Binder edits against an Escherichia coli site-specific recombinase of the phage integrase family

Target sequence: MSSAIHRLSDTLLRKLSGSPTTKNAFFNDGGNLSVRHSTSGLLTWYFTYRAGTGRQVSPERLRLGNYPDLSLKAAREKAAQCRAWLAEGKIRAMSLIVLYRMR

Starting minibinder sequence: MSYFEKEFGKEYSKKERKEMRRKIRAMLNRIFDREGNISFAQGFRLVLAEAERQGEELPAMFAWDFLQVWDEVKAERAAQ

Computed backbone of the complex, before any changes:
Amino acid sequence: MSSAIHRLSDTLLRKLSGSPTTKNAFFNDGGNLSVRHSTSGLLTWYFTYRAGTGRQVSPERLRLGNYPDLSLKAAREKAAQCRAWLAEGKIRAMSLIVLYRMR
Amino acid sequence: MSYFEKEFGKEYSKKERKEMRRKIRAMLNRIFDREGNISFAQGFRLVLAEAERQGEELPAMFAWDFLQVWDEVKAERAAQ
């Protein structure tokens, strides 16, 4: 079911934002939402989901925007919308249709 | 890899997104008028085919815009 959610804080994000580092890193919020801290210090929001069903499921990432233009609260709202679309099957349908068109 | 990963990798200007959403809305309404009630998957297929016929390049944010516009159009048509 649900694991820990709302693990990120504005304090952490402010510390990371604009602070260069040697390696990219992902920090999870829960609810399929994470933020990527790039080597340049840029914070990018991602929604992670499974592209298919069953054992062949591989995680895919949907970029939502950058912090602080997209706030923590707004990123969580977008992730909730993505979860709804995922539950409705719309995201998988689009992915499969694009794959078949590339054939 | 994923259409959504590639599609959402670039940001459009506000004006570009507004124009794309307008185009999607117009295509969807024509499709609904012609086909009647259709599934999400079929609607997406038909919009992609229409964009290809018109020579439209599908932008990185197309999937976001399609998802939102589909929900809006379905709600509007259901509310009449």
């Amino acid at each position: 079911m649900s694991s820990a959610i709302h693990r990120l804080s504005d304090t952490l994000l402010r510390k990371l934002s604009g602070s260069p580092t040697t390696k990219n890193a992902f920090f999870n919020d829960g609810g399929n939402l994470s933020v990527r801290h790039s080597t340049s210090g840029l914070l990018t929001w991602y929604f992670t989901y499974r592209a298919g069903t069953g054992r062949q499921v591989s995680p895919e990432r949907l970029r939502l925007g950058n912090y602080p233009d997209l706030s923590l609260k707004a990123a969580r709202e977008k992730a909730a919308q993505c979860r709804a679309w995922l539950a409705e099957g719309k995201i998988r349908a689009m992915s499969l249709i694009v794959l078949y068109r590339m054939r | 890899m994923s259409y959504f990963e590639k599609e959402f990798g670039k940001e459009y200007s506000k004006k570009e997104r507004k124009e794309m959403r307008r185009k999607i809305r117009a295509m969807l309404n024509r499709i609904f008028d012609r086909e009647g009630n259709i599934s999400f998957a079929q609607g997406f297929r038909l919009v992609l085919a229409e964009a290809e016929r018109q020579g439209e390049e599908l932008p990185a944010m197309f999937a976001w815009d399609f998802l939102q516009v589909w929900d809006e159009v379905k709600a509007e048509r259901a509310a009449q």

Structures and outcomes alike come from computation, not from an assay.

Round 1. State whether the binder edits M1F/A41V are favourable or unfavourable for binding.

Prediction: Strongly unfavourable. Binder M1 has no stable contact, and A41, in helix 3, only grazes target A93 and I97. The variant cannot be placed reliably. A branched valine may crowd that spot, but the old contacts explain little. The starting design remains the incumbent.

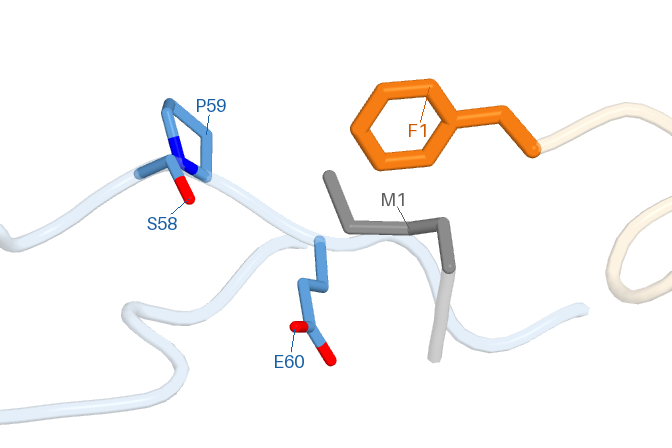
M1F overlaid on the earlier pose near target S58, P59 and E60, with the old side chain gray, the new one orange and target residues blue. In every panel, a dashed line is a polar contact in that particular model; the text follows the consensus of the predictions, so the two can differ.

Round 2. Predict the direction in which R45S/A51L/A60G/W64E shifts affinity for the target.

Prediction: Sharply downward, with no dependable pose. Binder W64, in helix 4, lies against target L62, L64, K78, C82 and W85, and R45 rests on target I97. A51 and A60 make no lasting contact. Putting a charge into the largely nonpolar site of W64 is a plausible cause, though it is not tested alone.

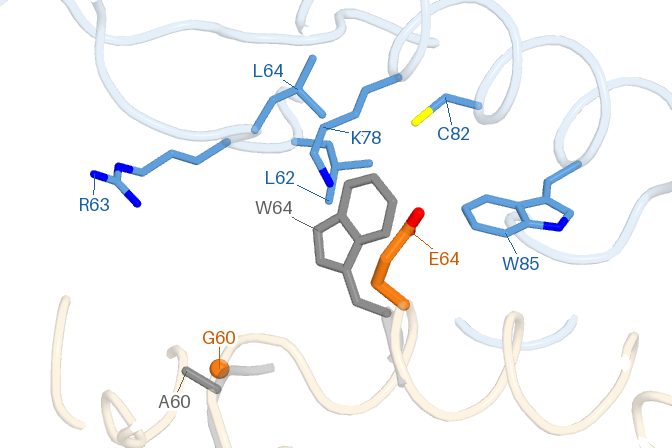
W64E and A60G overlaid on the earlier pose near target L62, L64, C82 and W85.

Round 3. Does Y3V/W70T reduce the binder's affinity for the target?

Prediction: Yes, greatly, and the binding mode becomes uncertain. Binder Y3, in helix 1, covers target V98, while W70 only brushes target K90. Both rings give way to small branched side chains, which could cost surface contact or unsettle the binder's fold.

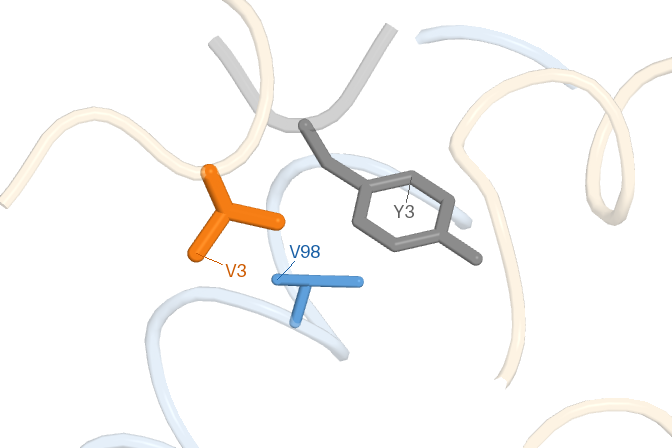
Y3V overlaid on the earlier pose beside target V98.

Round 4. Is Y3H/G9F/A41N/R45Y favourable or unfavourable for binding?

Prediction: Very unfavourable; no reliable complex emerges. Binder Y3 and R45 originally meet target V98 and I97, and A41 sits at the edge of that nonpolar patch, which may suit histidine and asparagine poorly. Replacing G9, near target R63, could also stiffen a binder loop.

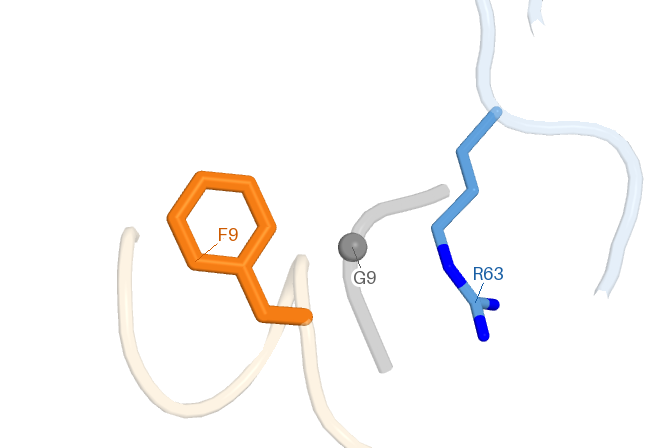
G9F overlaid on the earlier pose beside target R63.

Round 5. Which way does Y3F shift affinity?

Prediction: Neither way; affinity is likely unchanged. Phenylalanine lies on target V98 just as tyrosine does, suggesting that the hydroxyl is dispensable. The edit is not kept.

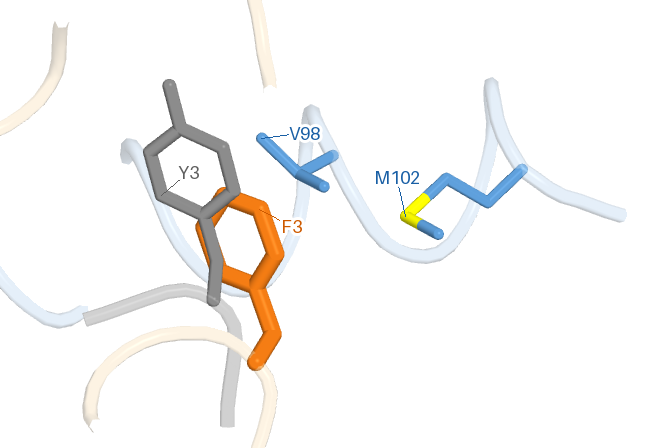
Y3F with target V98 and M102.

Round 6. Does F4I/D71A reduce affinity?

Prediction: Yes, by a wide margin, leaving no trustworthy pose. Binder F4 contacts target L62 and M94. Binder D71, in helix 4, hydrogen-bonds to target W85 and forms a salt bridge with K90, though it is also near the like-charged E88. Alanine can make neither bond, and isoleucine lacks the ring's reach, so either edit could be responsible.

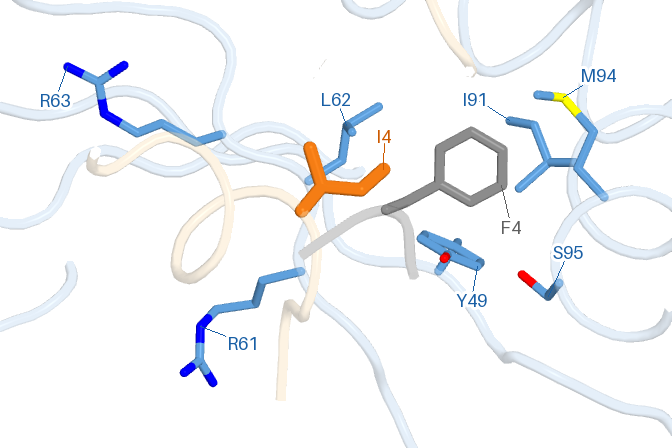
F4I overlaid on the earlier pose among target Y49, L62, M94 and S95.

Round 7. State whether A63G/W64F is favourable or unfavourable for binding.

Prediction: Favourable. Binder F64 keeps the tryptophan's contacts with target K78, C82 and W85, while those with L62 and L64 drop out in this model. G63, like the alanine before it, only skims target M94. The smaller ring may seat more easily, but the two edits cannot be separated. This variant becomes the incumbent.

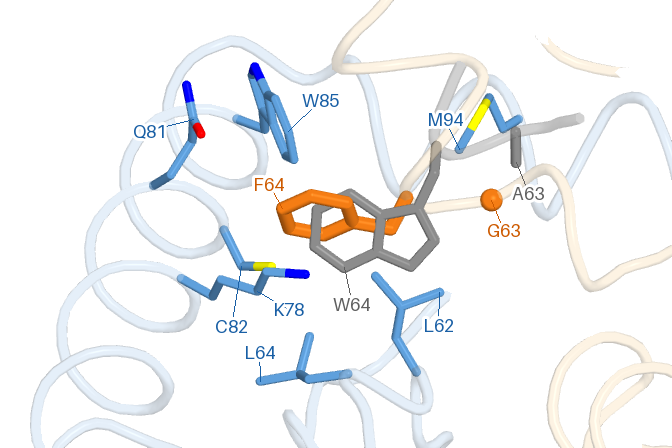
W64F and A63G with target K78, C82, W85 and M94.

Round 8. Predict the direction in which E5A/F40A/F66L/L67K shifts affinity.

Prediction: Steeply downward, and the variant finds no convincing pose. In the incumbent, E5 touches target R61, and F40, F66 and L67 converge on target M94, with L67 also against W85. Removing rings and adding a charge probably disrupts this nonpolar cluster.

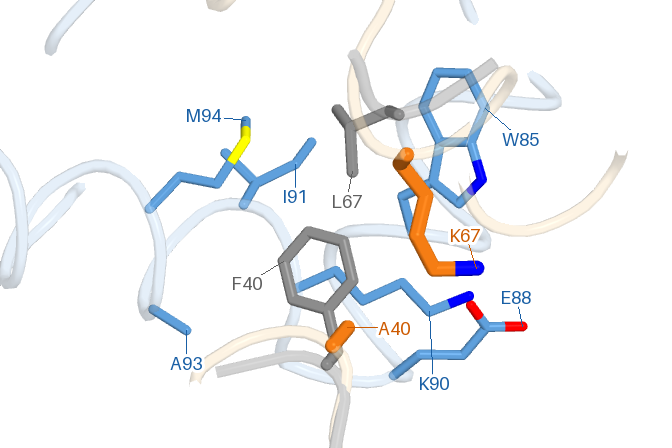
L67K and F40A overlaid on the earlier pose near target W85, K90 and M94.

Round 9. Does F4M/A41L reduce affinity?

Prediction: Yes, it reduces it. Binder F4 rests on target M94 and S95. Methionine leaves M94, lies along target E60, S95, V98 and L99, and makes a backbone hydrogen bond to E60. Binder L41 now presses on target I97, while binder R17 approaches the similarly charged target R63. The added contacts may not make up for that repulsion and the missing ring.

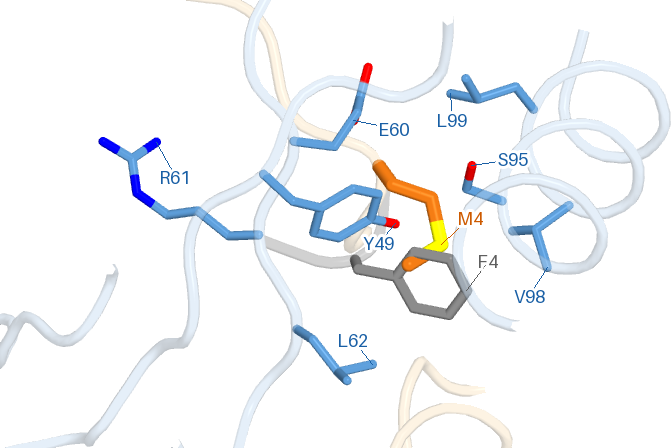
F4M, with the old binder overlaid on the new pose, near target E60, S95, V98 and L99.

Round 10. Is F8H favourable or unfavourable for binding?

Prediction: Favourable. Binder F8, in a loop, leans on target R63. Histidine makes no stable contact, and binder M61 now meets R63. A more polar residue may suit this loop and let helix 4 settle closer, though the contacts do not establish why. F8H joins the incumbent.

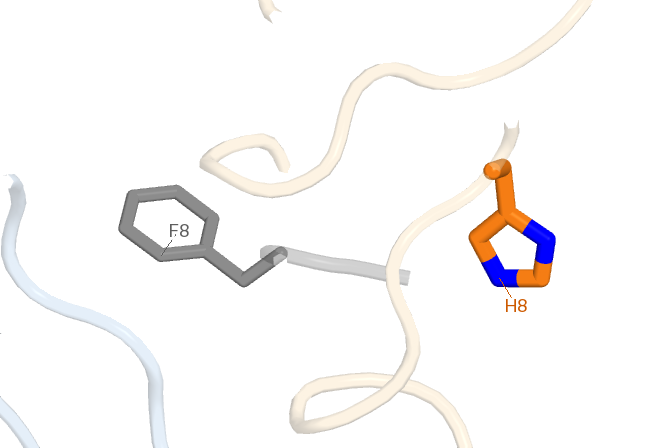
F8H, with the old binder overlaid on the new pose and no target residue near enough to draw.

Round 11. In which direction does R17Q/M61D move affinity?

Prediction: Neither; it stays about the same. Binder Q17 removes a positive charge near target K78, and D61 forms a salt bridge with target R63. However, the methionine's contact with target L64 is gone. Elsewhere, binder S2 gains a hydrogen bond to target E60 and binder E5 leaves target Y46. Gains and losses may cancel, and the incumbent stays.

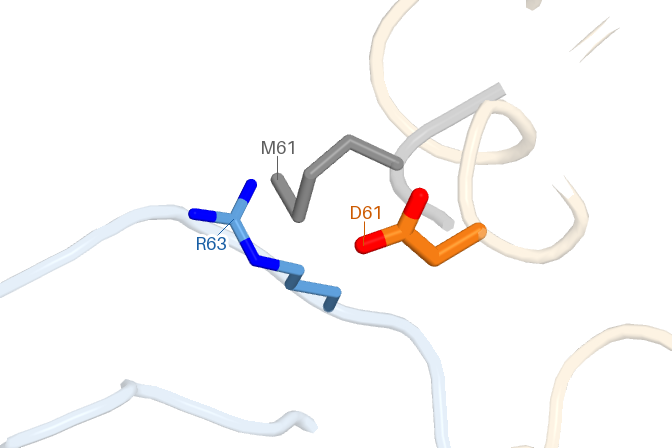
M61D, with the old binder overlaid on the new pose, beside target R63.

Round 12. Does Y3F/E7L reduce affinity?

Prediction: Yes, severely, with no credible pose. In the incumbent, Y3 sits on target V98 and E7 forms a salt bridge with target R63. Y3F alone looked neutral in an earlier background, so suspicion falls on E7L, which cannot pair with the arginine's charge.

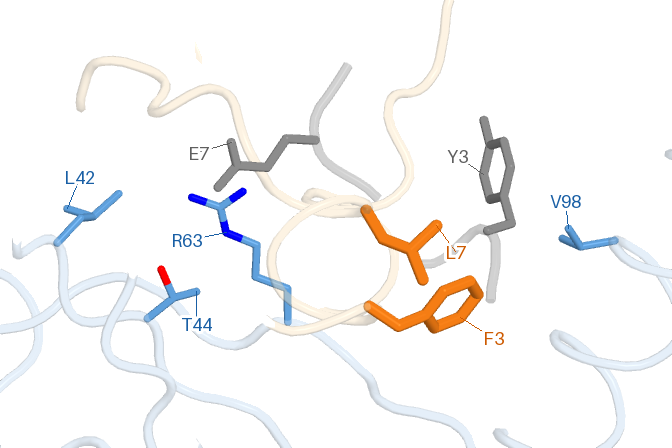
E7L and Y3F overlaid on the earlier pose near target R63 and V98.

Round 13. State whether E11K/A60K/F64I/L67E is favourable or unfavourable for binding.

Prediction: Strongly unfavourable, and the complex is poorly defined. Binder E11 pairs with target R63 and hydrogen-bonds to target N66, while A60 has no lasting contact. Binder F64 and L67 both lie on target W85, with L67 also reaching I91 and M94. A lysine facing the arginine, a lost ring and an acid on nonpolar surface could each contribute.

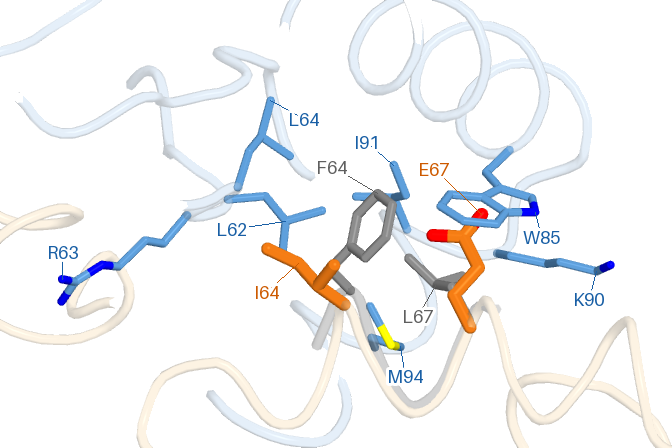
L67E and F64I overlaid on the earlier pose near target L64, W85, I91 and M94.

Round 14. Predict the direction in which Y3F/S13N/I31M/A41P shifts affinity.

Prediction: Upward; affinity likely rises. Binder F3 stays on target V98, P41 grazes target A93 and I97 as alanine does, and positions 13 and 31 remain out of contact. Binder D71 now nestles against target W85 as Q68 withdraws from it. Proline can suit the first turn of a helix, but these small contact changes do not explain the gain. All four edits enter the incumbent.

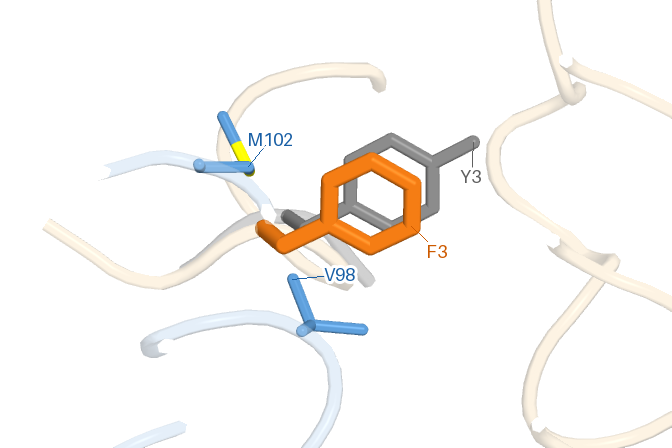
Y3F beside target V98 and M102.

Round 15. Does L48I reduce affinity?

Prediction: No, it leaves it about as is. Both isomers, in binder helix 3, lie against target R101, so the position of the branch seems to matter little. L48 is retained.

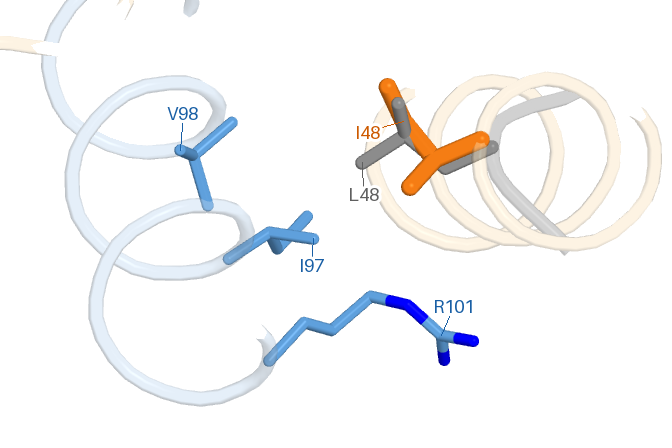
L48I with target I97, V98 and R101.

Round 16. Is E5D/R45K/M61Q/D71E favourable or unfavourable for binding?

Prediction: Unfavourable. The shorter binder D5 still touches target R61 but loses the salt bridge and the contact with target Y46. Binder Q61 keeps target R63 but gives up L64 and G65, while K45 stays on target I97. Binder E71 preserves the bonds to target W85 and K90 but comes near the acidic E88. Even when charge is conserved, side-chain length may matter.

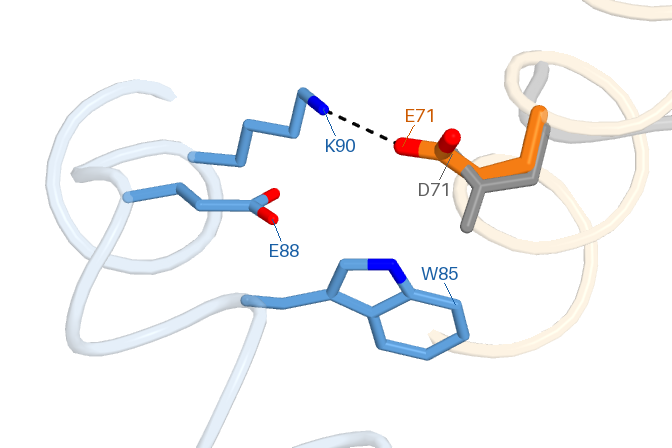
D71E with target W85, E88 and K90.

Round 17. Which way does F4Y/E11Q/F40S/E52D shift affinity?

Prediction: Far downward. Binder position 4 loses target L62, M94 and V98, position 40 loses target K90 and M94, and position 11 loses its salt bridge to target R63. Binder D52 still pairs with target R101. The whole pose shifts, pulling binder F3 and F44 off target V98. Added polarity against the nonpolar patch is a plausible cause, though no edit is isolated.

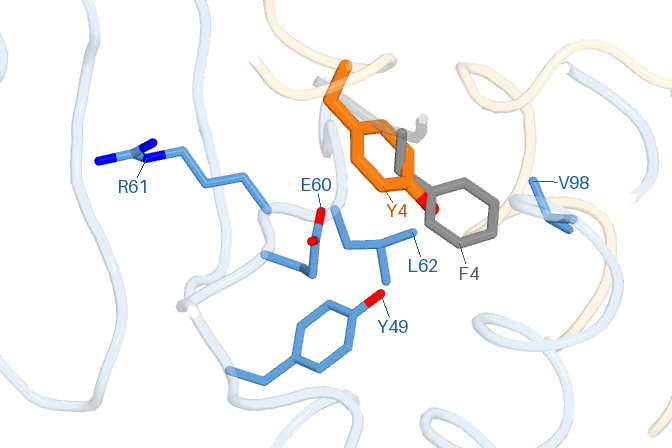
F4Y, with the old binder overlaid on the new pose, near target Y49, L62 and V98.

Round 18. Does E11D/F44T/L48V/F64V reduce affinity?

Prediction: Yes, it lowers it. Binder D11 trades the salt bridge to target R63 for a hydrogen bond to N66. Binder T44 no longer reaches target V98, V48 scarcely meets target R101, and V64 loses target L64 and C82 while gaining L62. Binder F62 and F66 move onto target M94, but M61 loses its contacts. The shorter side chains probably fill the interface less well.

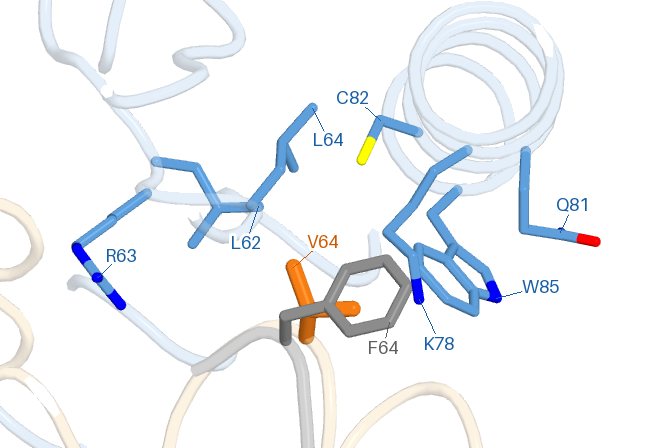
F64V with target L62, L64, K78, C82 and W85.

The best design is the incumbent from round 14, carrying Y3F/F8H/S13N/I31M/A41P/A63G/W64F. It is predicted to bind far better than the start, with a confidently modelled interface.

Final sequence: MSFFEKEHGKEYNKKERKEMRRKIRAMLNRMFDREGNISFPQGFRLVLAEAERQGEELPAMFGFDFLQVWDEVKAERAAQ

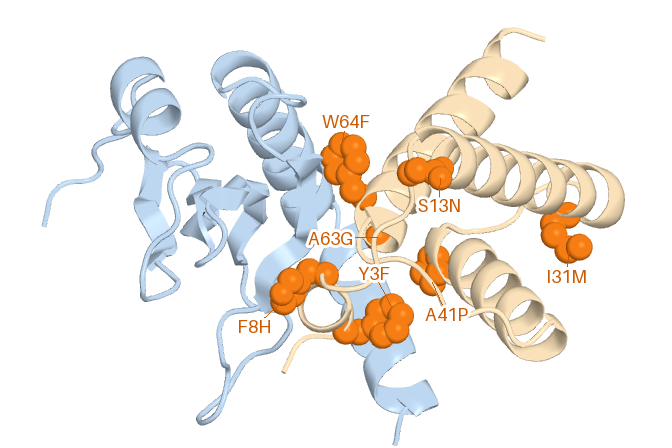
The final complex, with the target pale blue, the binder pale orange and side chains that differ from the start as orange spheres.

The predictions favor broad nonpolar coverage of target M94, I97 and V98, supplied by phenylalanines at binder positions 4, 40 and 44 and by phenylalanine or tyrosine at 3. At the neighbouring site around target L64, C82 and W85, they favor phenylalanine at binder 64, with leucine at 67 spanning W85 and M94. Leucine or isoleucine at binder 48 suits target R101, and the small alanine or proline fits at 41.

Around these patches, the models favor binder acids that reach the target's basic residues: E5 to R61, E11 and possibly E7 to R63, E52 to R101, and D71 to K90, with a hydrogen bond to W85. Binder position 8 is predicted to do better with histidine than phenylalanine. The predictions argue against shrinking the central nonpolar side chains below these sizes, putting a charge at binder 64 or 67, and removing or shortening those acids. Most of these cautions come from grouped edits, so they describe the patches more securely than any single position.